The target is an Rpn family recombination-promoting nuclease/putative transposase from Lactobacillus pasteurii.

Target sequence: MAEKDKVEKLFFSHRDIFADVFNCCVFNGRQAVDSKKLVDSDTESQYSDHQNQHHTQFRDLVKGYQEGKRTLVLFGIENQSKVDSLMPARVLNYNISSYAKQFGSGADKLYPVMTIVLYFGQKRWKASRKLEDLFDLENFPELKQYMPKMEIKVVEV

Starting binder: MTKEEKLKALIEELRQAIKDFNRYDAEYDAAEEAGDDDGKDEAARKMLASLLVDIEKFAEILRLLD

This is the structural model for those sequences.
């Protein structure tokens, strides 16, 4: 059932390939991510809280970007085979979950979390990539400028 | 309450809101598999409501730590 998904997940789990995805798609070809500084994150990659595992969760492909013992960024890849109109909300929730863990560990300054979506589906990703588009503002369109804003990166493979 | 006690309470509230979002996400998936359009819409509304609590508690924690 998941042979194709397993092969794709294994391929993108390699540090060099993981780094290439972010360098290509987030950093516009600049070699910002050094694959030698990527480390698997046990906290984000464990099989706890499986309520959202049904959708191929980004916690399966999560790596910390480290300088010595200091984490500078947490990078995540969420694999998707179907268009998901709620993906901006799901990505933000996963990112906030990581920030909550940082607070729980005593952090007073957060390192950023950057999650991208790798989309392997046959149809174009036509759903909005912006969190603010999920709010029903038909009656008060002026309120859009005051909604929480986040844009996800979707890479159509 | 002390600053430390307020912080711990806020972190726990944030964790609970994340759990609520995850529960409604599972309900959305179940409704989608069942072809239950009304159930999907209700779960989506609950997911977004829980996300707004996540955002609020995250902001409250940052203000407390400032």
């Amino acid at each position: 059932m998941a042979e194709k998904d397993k092969v794709e997940k294994l391929f993108f789990s390699h540090r060099d390939i993981f780094a290439d995805v972010f360098n290509c798609c987030v950093f516009n070809g600049r070699q910002a991510v050094d694959s030698k500084k990527l480390v698997d994150s046990d906290t984000e990659s464990q099989y706890s809280d499986h309520q959202n595992q049904h959708h191929t969760q980004f916690r399966d492909l999560v790596k910390g970007y480290q300088e010595g013992k200091r984490t500078l960024v947490l990078f995540g890849i969420e694999n998707q085979s179907k268009v998901d109109s709620l993906m901006p909300a799901r990505v933000l929730n996963y990112n906030i979950s990581s920030y909550a863990k940082q607070f729980g560990s005593g952090a007073d300054k957060l390192y950023p979390v950057m999650t991208i979506v790798l989309y392997f589906g046959q149809k174009r990703w036509k759903a909005s990539r912006k969190l603010e588009d999920l709010f029903d503002l038909e009656n008060f369109p002026e309120l859009k400028q005051y909604m929480p804003k986040m844009e996800i990166k979707v890479v159509e493979v | 309450m002390t600053k430390e006690e307020k912080l711990k309470a806020l972190i726990e509230e944030l964790r609970q809101a994340i759990k609520d979002f995850n529960r409604y996400d599972a309900e959305y998936d179940a409704a989608e598999e069942a072809g239950d359009d009304d159930g999907k819409d209700e779960a989506a509304r609950k997911m977004l409501a829980s996300l707004l609590v996540d955002i609020e508690k995250f902001a409250e924690i940052l203000r407390l730590l400032d």

Every structure and every effect on binding described here is a computed prediction rather than a measurement.

Problem. The starting binder is the first reference. In its second helix, Phe58 rests against the target's Tyr99, Phe103 and Leu110, while Glu42 has no lasting contact. What follows from the substitutions Glu42 to Ala and Phe58 to Val?

Solution. Predicted affinity rises sharply, and this mutant becomes the reference. Val58 keeps only Phe103, but the binder's Ala44, Leu52 and Leu62 now reach the target's Leu86, Pro148 and Leu110, while two first-helix contacts lapse. A smaller side chain may let the second helix settle closer, though Ala42 could also contribute.

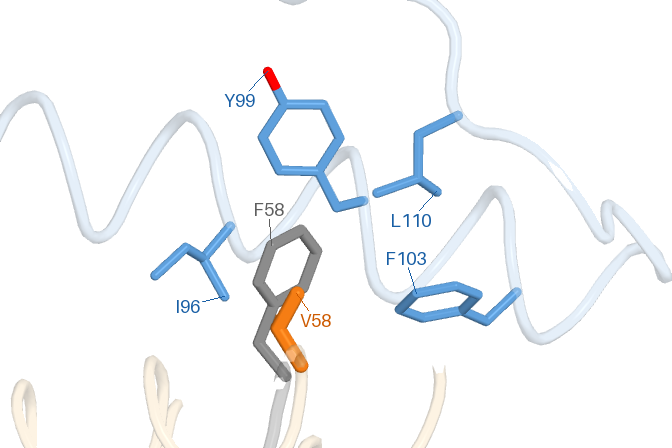
Phe58 to Val beside the target's Ile96, Tyr99, Phe103 and Leu110, with the old side chain gray, the new one orange and the target's residues blue. These views use one predicted model apiece and draw its polar contacts as dashes; some don't hold up in repeat predictions, and the text doesn't count them.

Problem. The binder's Ile18, in the first helix, touches the target's Ile96 and Ser97. In the second, Met47 meets the target's Leu86, Ile55 its Leu92 and Pro148, and Ile61 its Phe103. How does a mutant with Ile18 to Met, Met47 to Arg, Ile55 to Phe and Ile61 to Gln fare?

Solution. Predicted affinity is far lower, and the binder cannot be placed reliably. Putting charged or polar groups against hydrophobic partners is a plausible cause, but four substitutions share the result.

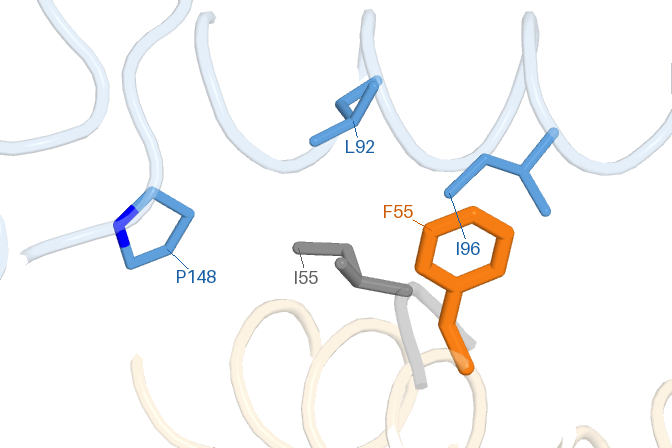
Ile55 to Phe, overlaid on the reference pose, with the target's Leu92, Ile96 and Pro148.

Problem. The second helix's Leu51 lies against the target's Ala89, Leu92, Asn93 and Leu131, and Leu62 against its Phe103 and Leu110. Do Leu51 to Ile and Leu62 to Ile make a difference?

Solution. The modelled interaction gets weaker. Ile51 retains only Leu92 and Asn93, and Ile62 just grazes Phe103, although the binder's Met47 and Val58 each gain a contact. Isoleucine branches nearer the backbone and probably lacks leucine's reach here.

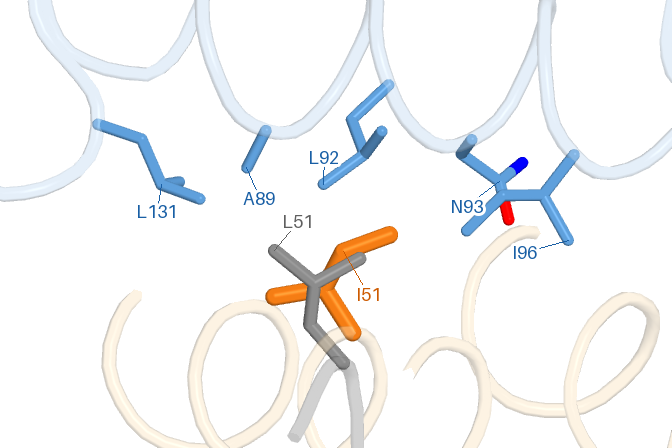
Leu51 to Ile among the target's Ala89, Leu92, Asn93 and Leu131.

Problem. In the first helix, Phe21 covers the target's Ala89, Arg90 and Asn93. What happens when Phe21 to Gln accompanies Ile61 to Val, next to the target's Phe103?

Solution. Predicted affinity falls steeply, with no dependable pose. Glutamine lacks the broad nonpolar ring and valine is shorter than isoleucine, so both sites may lose packing.

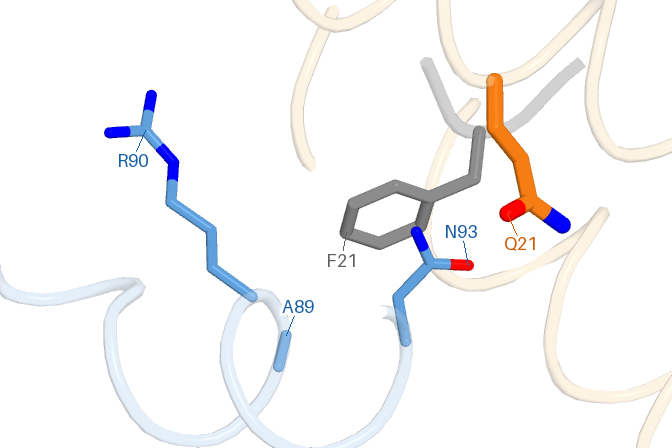
Phe21 to Gln, overlaid on the reference pose, with the target's Ala89, Arg90 and Asn93.

Problem. At that same patch, consider Phe21 to Tyr, together with Met47 to Leu beside the target's Leu86. Which way does predicted affinity move?

Solution. It falls a long way, and the binder's position is again uncertain. Both substitutions look mild, but the added hydroxyl or the branched leucine may not fit a snug site.

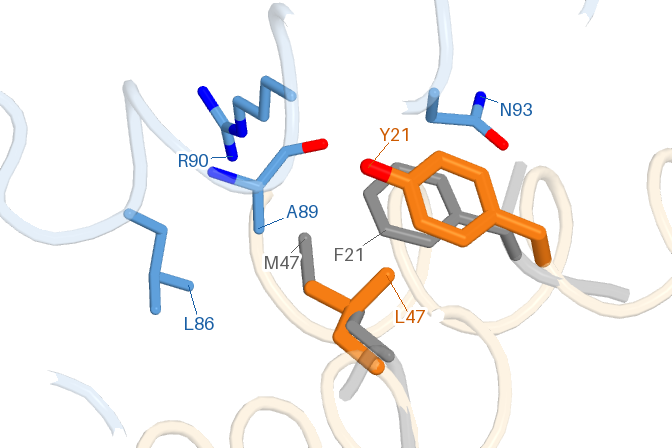
Phe21 to Tyr and Met47 to Leu, overlaid on the reference pose, near the target's Leu86, Ala89, Arg90 and Asn93.

Problem. The binder's Asp25 forms a salt bridge with the target's Arg90, Asp54 leans on its Ile96, Arg15 brushes its Gly104, and Arg23 has no lasting partner. What comes of Arg15 to Glu, Arg23 to Met, Asp25 to Thr and Asp54 to Lys?

Solution. The modelled interaction gets much weaker. The binder adopts another pose, with Lys54 pairing with the target's Asp20 and Thr25 skimming its Gln31. The redistributed charge may disfavor the original site.

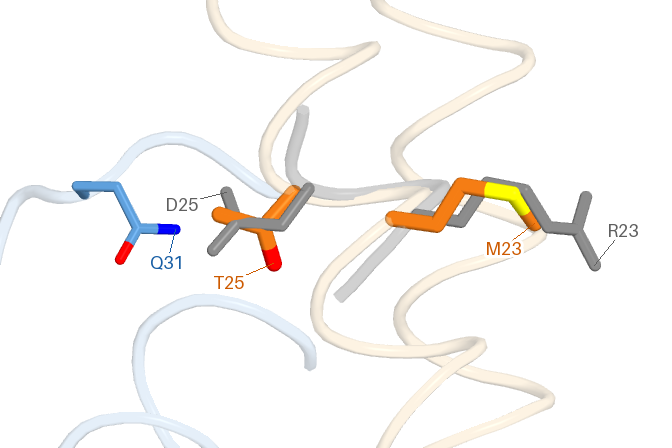
Asp25 to Thr and Arg23 to Met, with the old binder overlaid on the new pose and the target's Gln31 drawn.

Problem. Along the first helix, Ile11 touches the target's Phe103, while Glu12, Lys19 and Glu33 make no regular contact. What do Ile11 to Leu, Glu12 to Arg, Lys19 to Ala and Glu33 to Asp do?

Solution. Predicted affinity is higher, and all four enter the reference. Leu11 spans the target's Ala100 and Phe103, and Asp33 lightly meets its His54. The binder's Val58 gains the target's Ile96, while Leu52 loses its Pro148. Leucine's reach is a plausible explanation, though it is not tested alone.

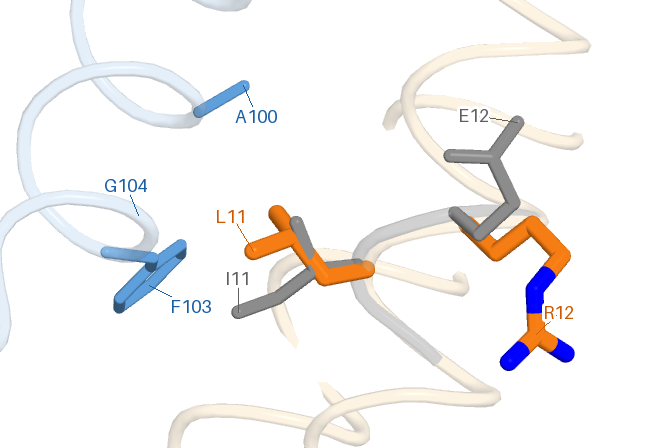
Ile11 to Leu and Glu12 to Arg near the target's Ala100, Phe103 and Gly104.

Problem. One helical turn apart, the binder's Asp54 touches the target's Ile96, and Val58 both Ile96 and Phe103. How does the interface respond to Asp54 to Ala and Val58 to His?

Solution. Predicted affinity is much lower. The pose shifts, neither new residue holds a contact, and the binder's Leu11, Leu62 and Leu65 each lose one. A polar ring probably suits this hydrophobic patch poorly, and alanine may be too short to reach Ile96.

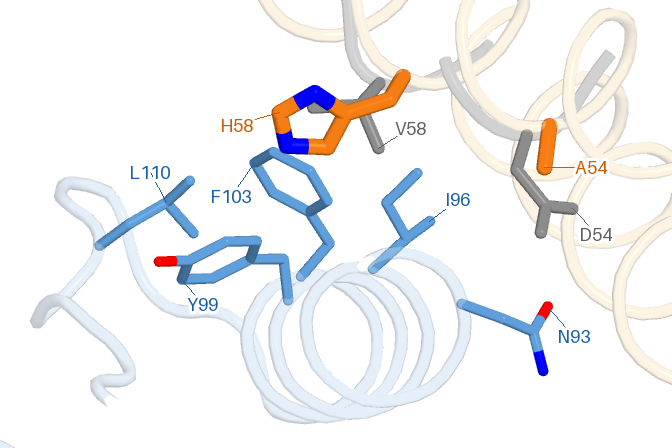
Val58 to His and Asp54 to Ala near the target's Ile96, Tyr99 and Phe103.

Problem. The binder's Leu51 sits amid the target's Ala89, Leu92, Asn93 and Leu131, with Asp54 nearby on its Ile96. What is the effect of Leu51 to Phe with Asp54 to Phe?

Solution. The modelled interaction gets far weaker, and no trustworthy complex emerges. Two rings may be more than this closely packed region can hold.

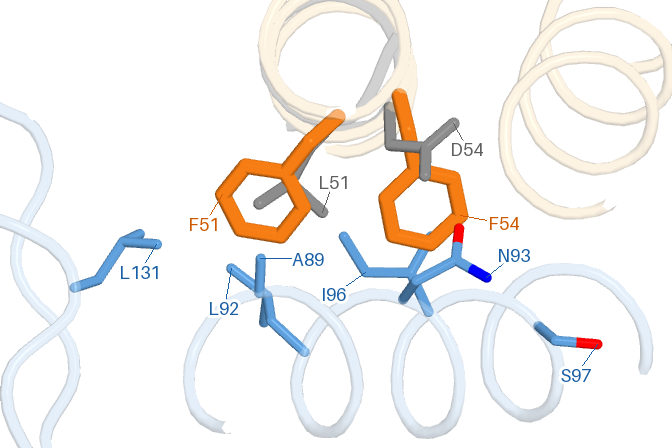
Leu51 to Phe and Asp54 to Phe, overlaid on the reference pose, with the target's Leu92, Asn93, Ile96 and Leu131.

Problem. The binder's Glu32 rests on the target's His54, and Ile55 on its Leu92 and Pro148. Where do Glu32 to His and Ile55 to Trp lead?

Solution. Predicted affinity falls. His32 has no lasting contact, while Trp55 keeps both partners and the binder's Leu52 regains Pro148. Losing His54 or accommodating the bulky ring could be responsible.

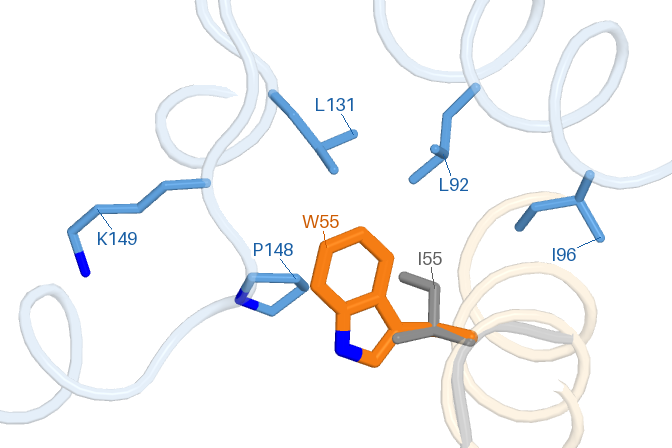
Ile55 to Trp beside the target's Leu92, Ile96 and Pro148.

Problem. The binder's Leu14 meets the target's Ala100, Phe21 its Ala89, Arg90 and Asn93, Met47 its Leu86, and Leu62 its Phe103 and Leu110. What about Leu14 to Val, Phe21 to Leu, Met47 to Lys and Leu62 to Phe?

Solution. Predicted affinity is far lower, and the binding mode is unresolved. Four packing residues change shape at once, and one gains a charge, so no single cause stands out.

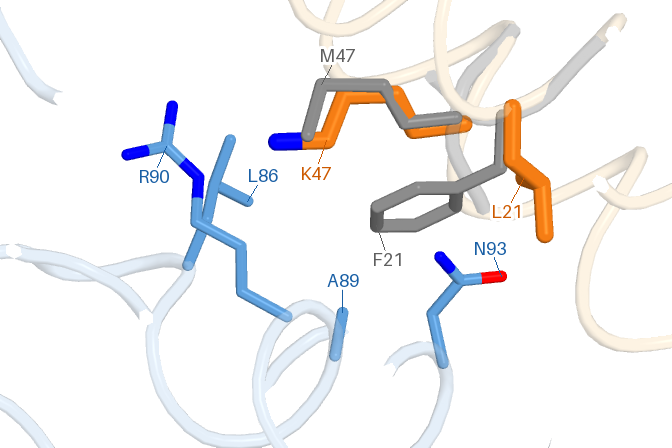
Phe21 to Leu and Met47 to Lys, overlaid on the reference pose, near the target's Leu86, Ala89, Arg90 and Asn93.

Problem. The first helix's Asp29 makes a salt bridge with the target's Arg90. What results from Asp29 to Asn, plus Ile55 to Met at the target's Leu92 and Pro148?

Solution. The modelled interaction gets weaker. Asn29 offers Arg90 a hydrogen bond in place of the charge pair. Met55 keeps both partners, but the binder's Val58 loses the target's Ile96. Either loss could matter.

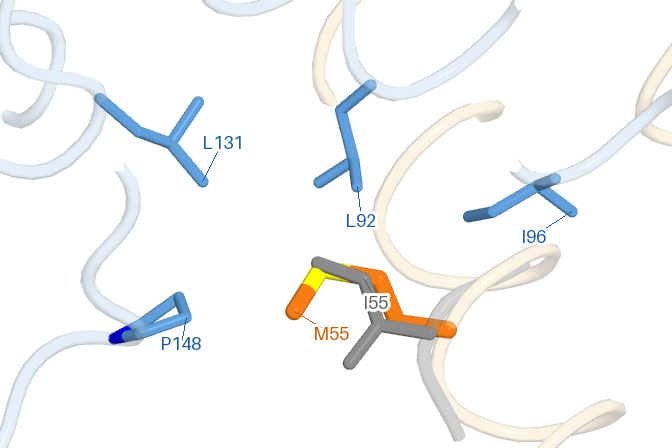
Ile55 to Met beside the target's Leu92, Ile96 and Pro148.

Problem. The binder's Asp25 also pairs with the target's Arg90, and Ile61 adjoins its Phe103. How do Asp25 to Ala and Ile61 to Tyr compare with the reference?

Solution. Predicted affinity is about the same, so the reference stays. Ala25 only brushes Arg90, and Tyr61 keeps Phe103, which the binder's Leu14 gains and Leu65 loses. This salt bridge seems dispensable, unless the substitutions offset each other.

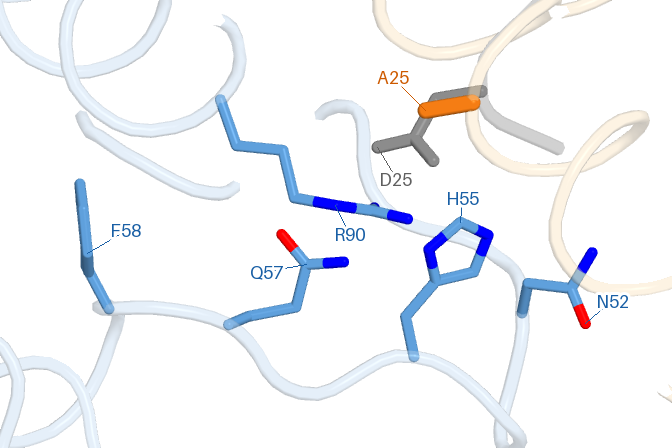
Asp25 to Ala near the target's His55 and Arg90.

Problem. The binder's Leu11 spans the target's Ala100 and Phe103, and Ile55 its Leu92 and Pro148. What do Leu11 to His and Ile55 to Leu bring?

Solution. Predicted affinity falls markedly. His11 keeps only Phe103, which the binder's Leu14 now also touches. Leu55 adds the target's Ile96 as Val58 loses it. A polar ring at this hydrophobic end may be costly, although Leu55 cannot be cleared.

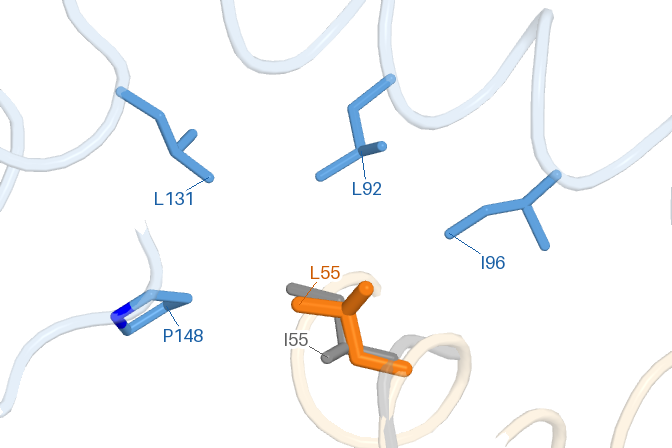
Ile55 to Leu beside the target's Leu92, Ile96 and Pro148.

Problem. The binder's Ala26 has no regular partner, while its neighbor Asp25 pairs with the target's Arg90. What happens with Asp25 to Ala and Ala26 to Val?

Solution. The modelled interaction gets stronger, and this mutant becomes the reference. Ala25 lightly touches Arg90, and Val26 the target's His55. Since Ala25 gives no gain alongside Tyr61, Val26 may be helping, but such faint contacts explain little.

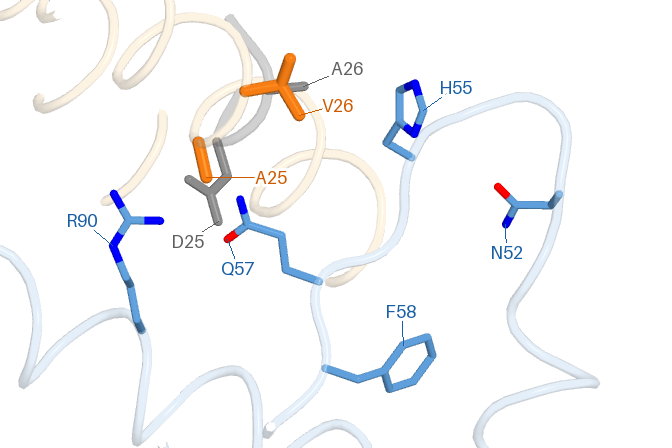
Asp25 to Ala and Ala26 to Val near the target's His55 and Arg90.

Problem. The binder's Leu14 touches the target's Ala100, and Val58 its Ile96 and Phe103. How does a mutant carrying Leu14 to Phe and Val58 to Phe behave?

Solution. Predicted affinity is much lower. Phe14 reaches the target's Ile96, Ala100 and Phe103, and Phe58 its Tyr99, Phe103 and Leu110. However, the binder's Ala44, Leu51 and Leu62 each lose a contact. This echoes the starting design and suggests that a ring at 58 props the second helix away from the target.

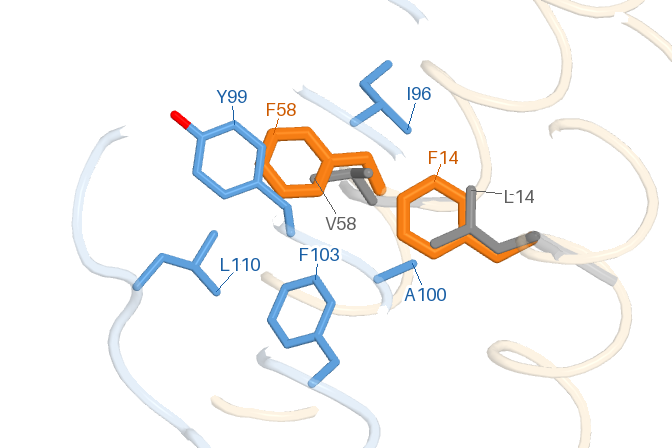
Val58 to Phe and Leu14 to Phe among the target's Ile96, Tyr99, Ala100, Phe103 and Leu110.

Problem. The binder's Arg15 grazes the target's Ala100 and Gly104, and Val26 its His55. Phe21 covers the target's Ala89, Arg90 and Asn93, and Ile61 meets its Phe103. What follows from Arg15 to Tyr, Phe21 to Arg, Val26 to Tyr and Ile61 to Phe?

Solution. The modelled interaction gets far weaker. The binder relocates, with Arg21 forming a salt bridge to the target's Asp20 and Phe61 meeting its Val7. At the original site, Arg21 would face the target's Arg90, a likely repulsion.

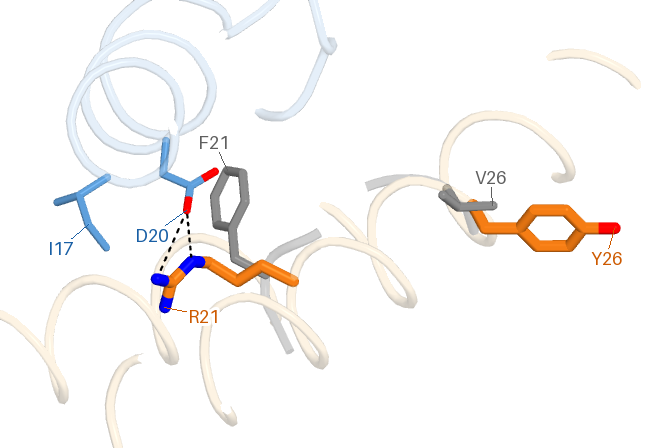
Phe21 to Arg and Val26 to Tyr, with the old binder overlaid on the new pose, near the target's Ile17 and Asp20.

Problem. With the binder's Met47 on the target's Leu86 and Ile61 on its Phe103, what do Met47 to Asp and Ile61 to Val do?

Solution. Predicted affinity falls sharply, and the pose is uncertain. A short, charged side chain is probably a poor partner for leucine, though Val61 may contribute too.

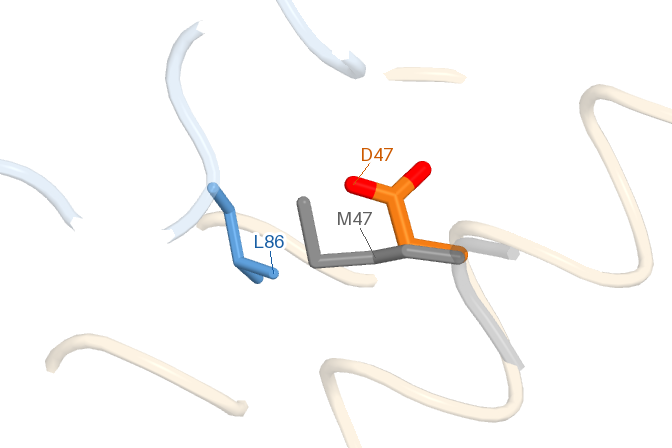
Met47 to Asp, overlaid on the reference pose, beside the target's Leu86.

Problem. The binder's Ile18 lies on the target's Ile96 and Ser97, and Leu51 on its Ala89, Leu92, Asn93 and Leu131. What is the effect of Ile18 to Met with Leu51 to Phe?

Solution. Predicted affinity is far lower, with no reliable placement. Both mutants containing Phe51 end this way, which suggests crowding, but so do both containing Met18.

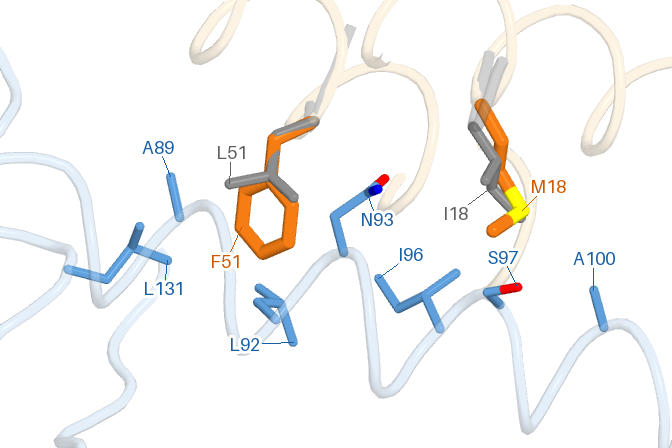
Leu51 to Phe and Ile18 to Met, overlaid on the reference pose, with the target's Leu92, Asn93, Ile96 and Ser97.

The best design overall combines Ile11 to Leu, Glu12 to Arg, Lys19 to Ala, Asp25 to Ala, Ala26 to Val, Glu33 to Asp, Glu42 to Ala and Phe58 to Val. Its predicted affinity is far higher than the starting binder's, and its interface is modelled with confidence.

Final binder: MTKEEKLKALLRELRQAIADFNRYAVEYDAAEDAGDDDGKDAAARKMLASLLVDIEKVAEILRLLD

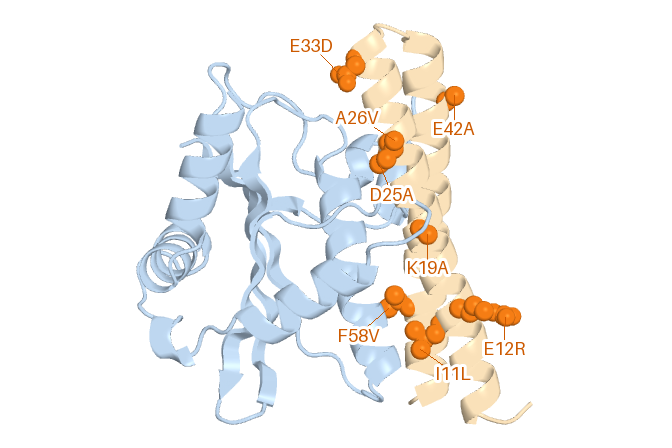
The final complex, with the target pale blue, the binder pale orange and the side chains that differ from the start as orange spheres.

The predictions favor two helices laying closely fitted, mostly hydrophobic side chains along the target's helical stretch from Ala89 to Phe103. At the center, they favor the binder's Phe21 over the target's Ala89, Arg90 and Asn93, Leu51 beside its Leu92 and Leu131, Ile55 at its Leu92 and Pro148, and Ile18 on its Ile96. The target's Phe103 is best surrounded by a small Val58 and the aliphatic Leu11, Ile61, Leu62 and Leu65, while its Leu86 takes Met47. Among polar contacts, the best design keeps Asn22's hydrogen bond to the target's Asn93 and Asp29's salt bridge to its Arg90, but does without an acid at 25.

Because substitutions always come in groups, these preferences are inferences. The predictions argue against rings at binder positions 51, 55 and 58, against charged or polar residues at 11, 21 and 47, and against assuming that a similar or larger side chain will fit as well as the one it replaces.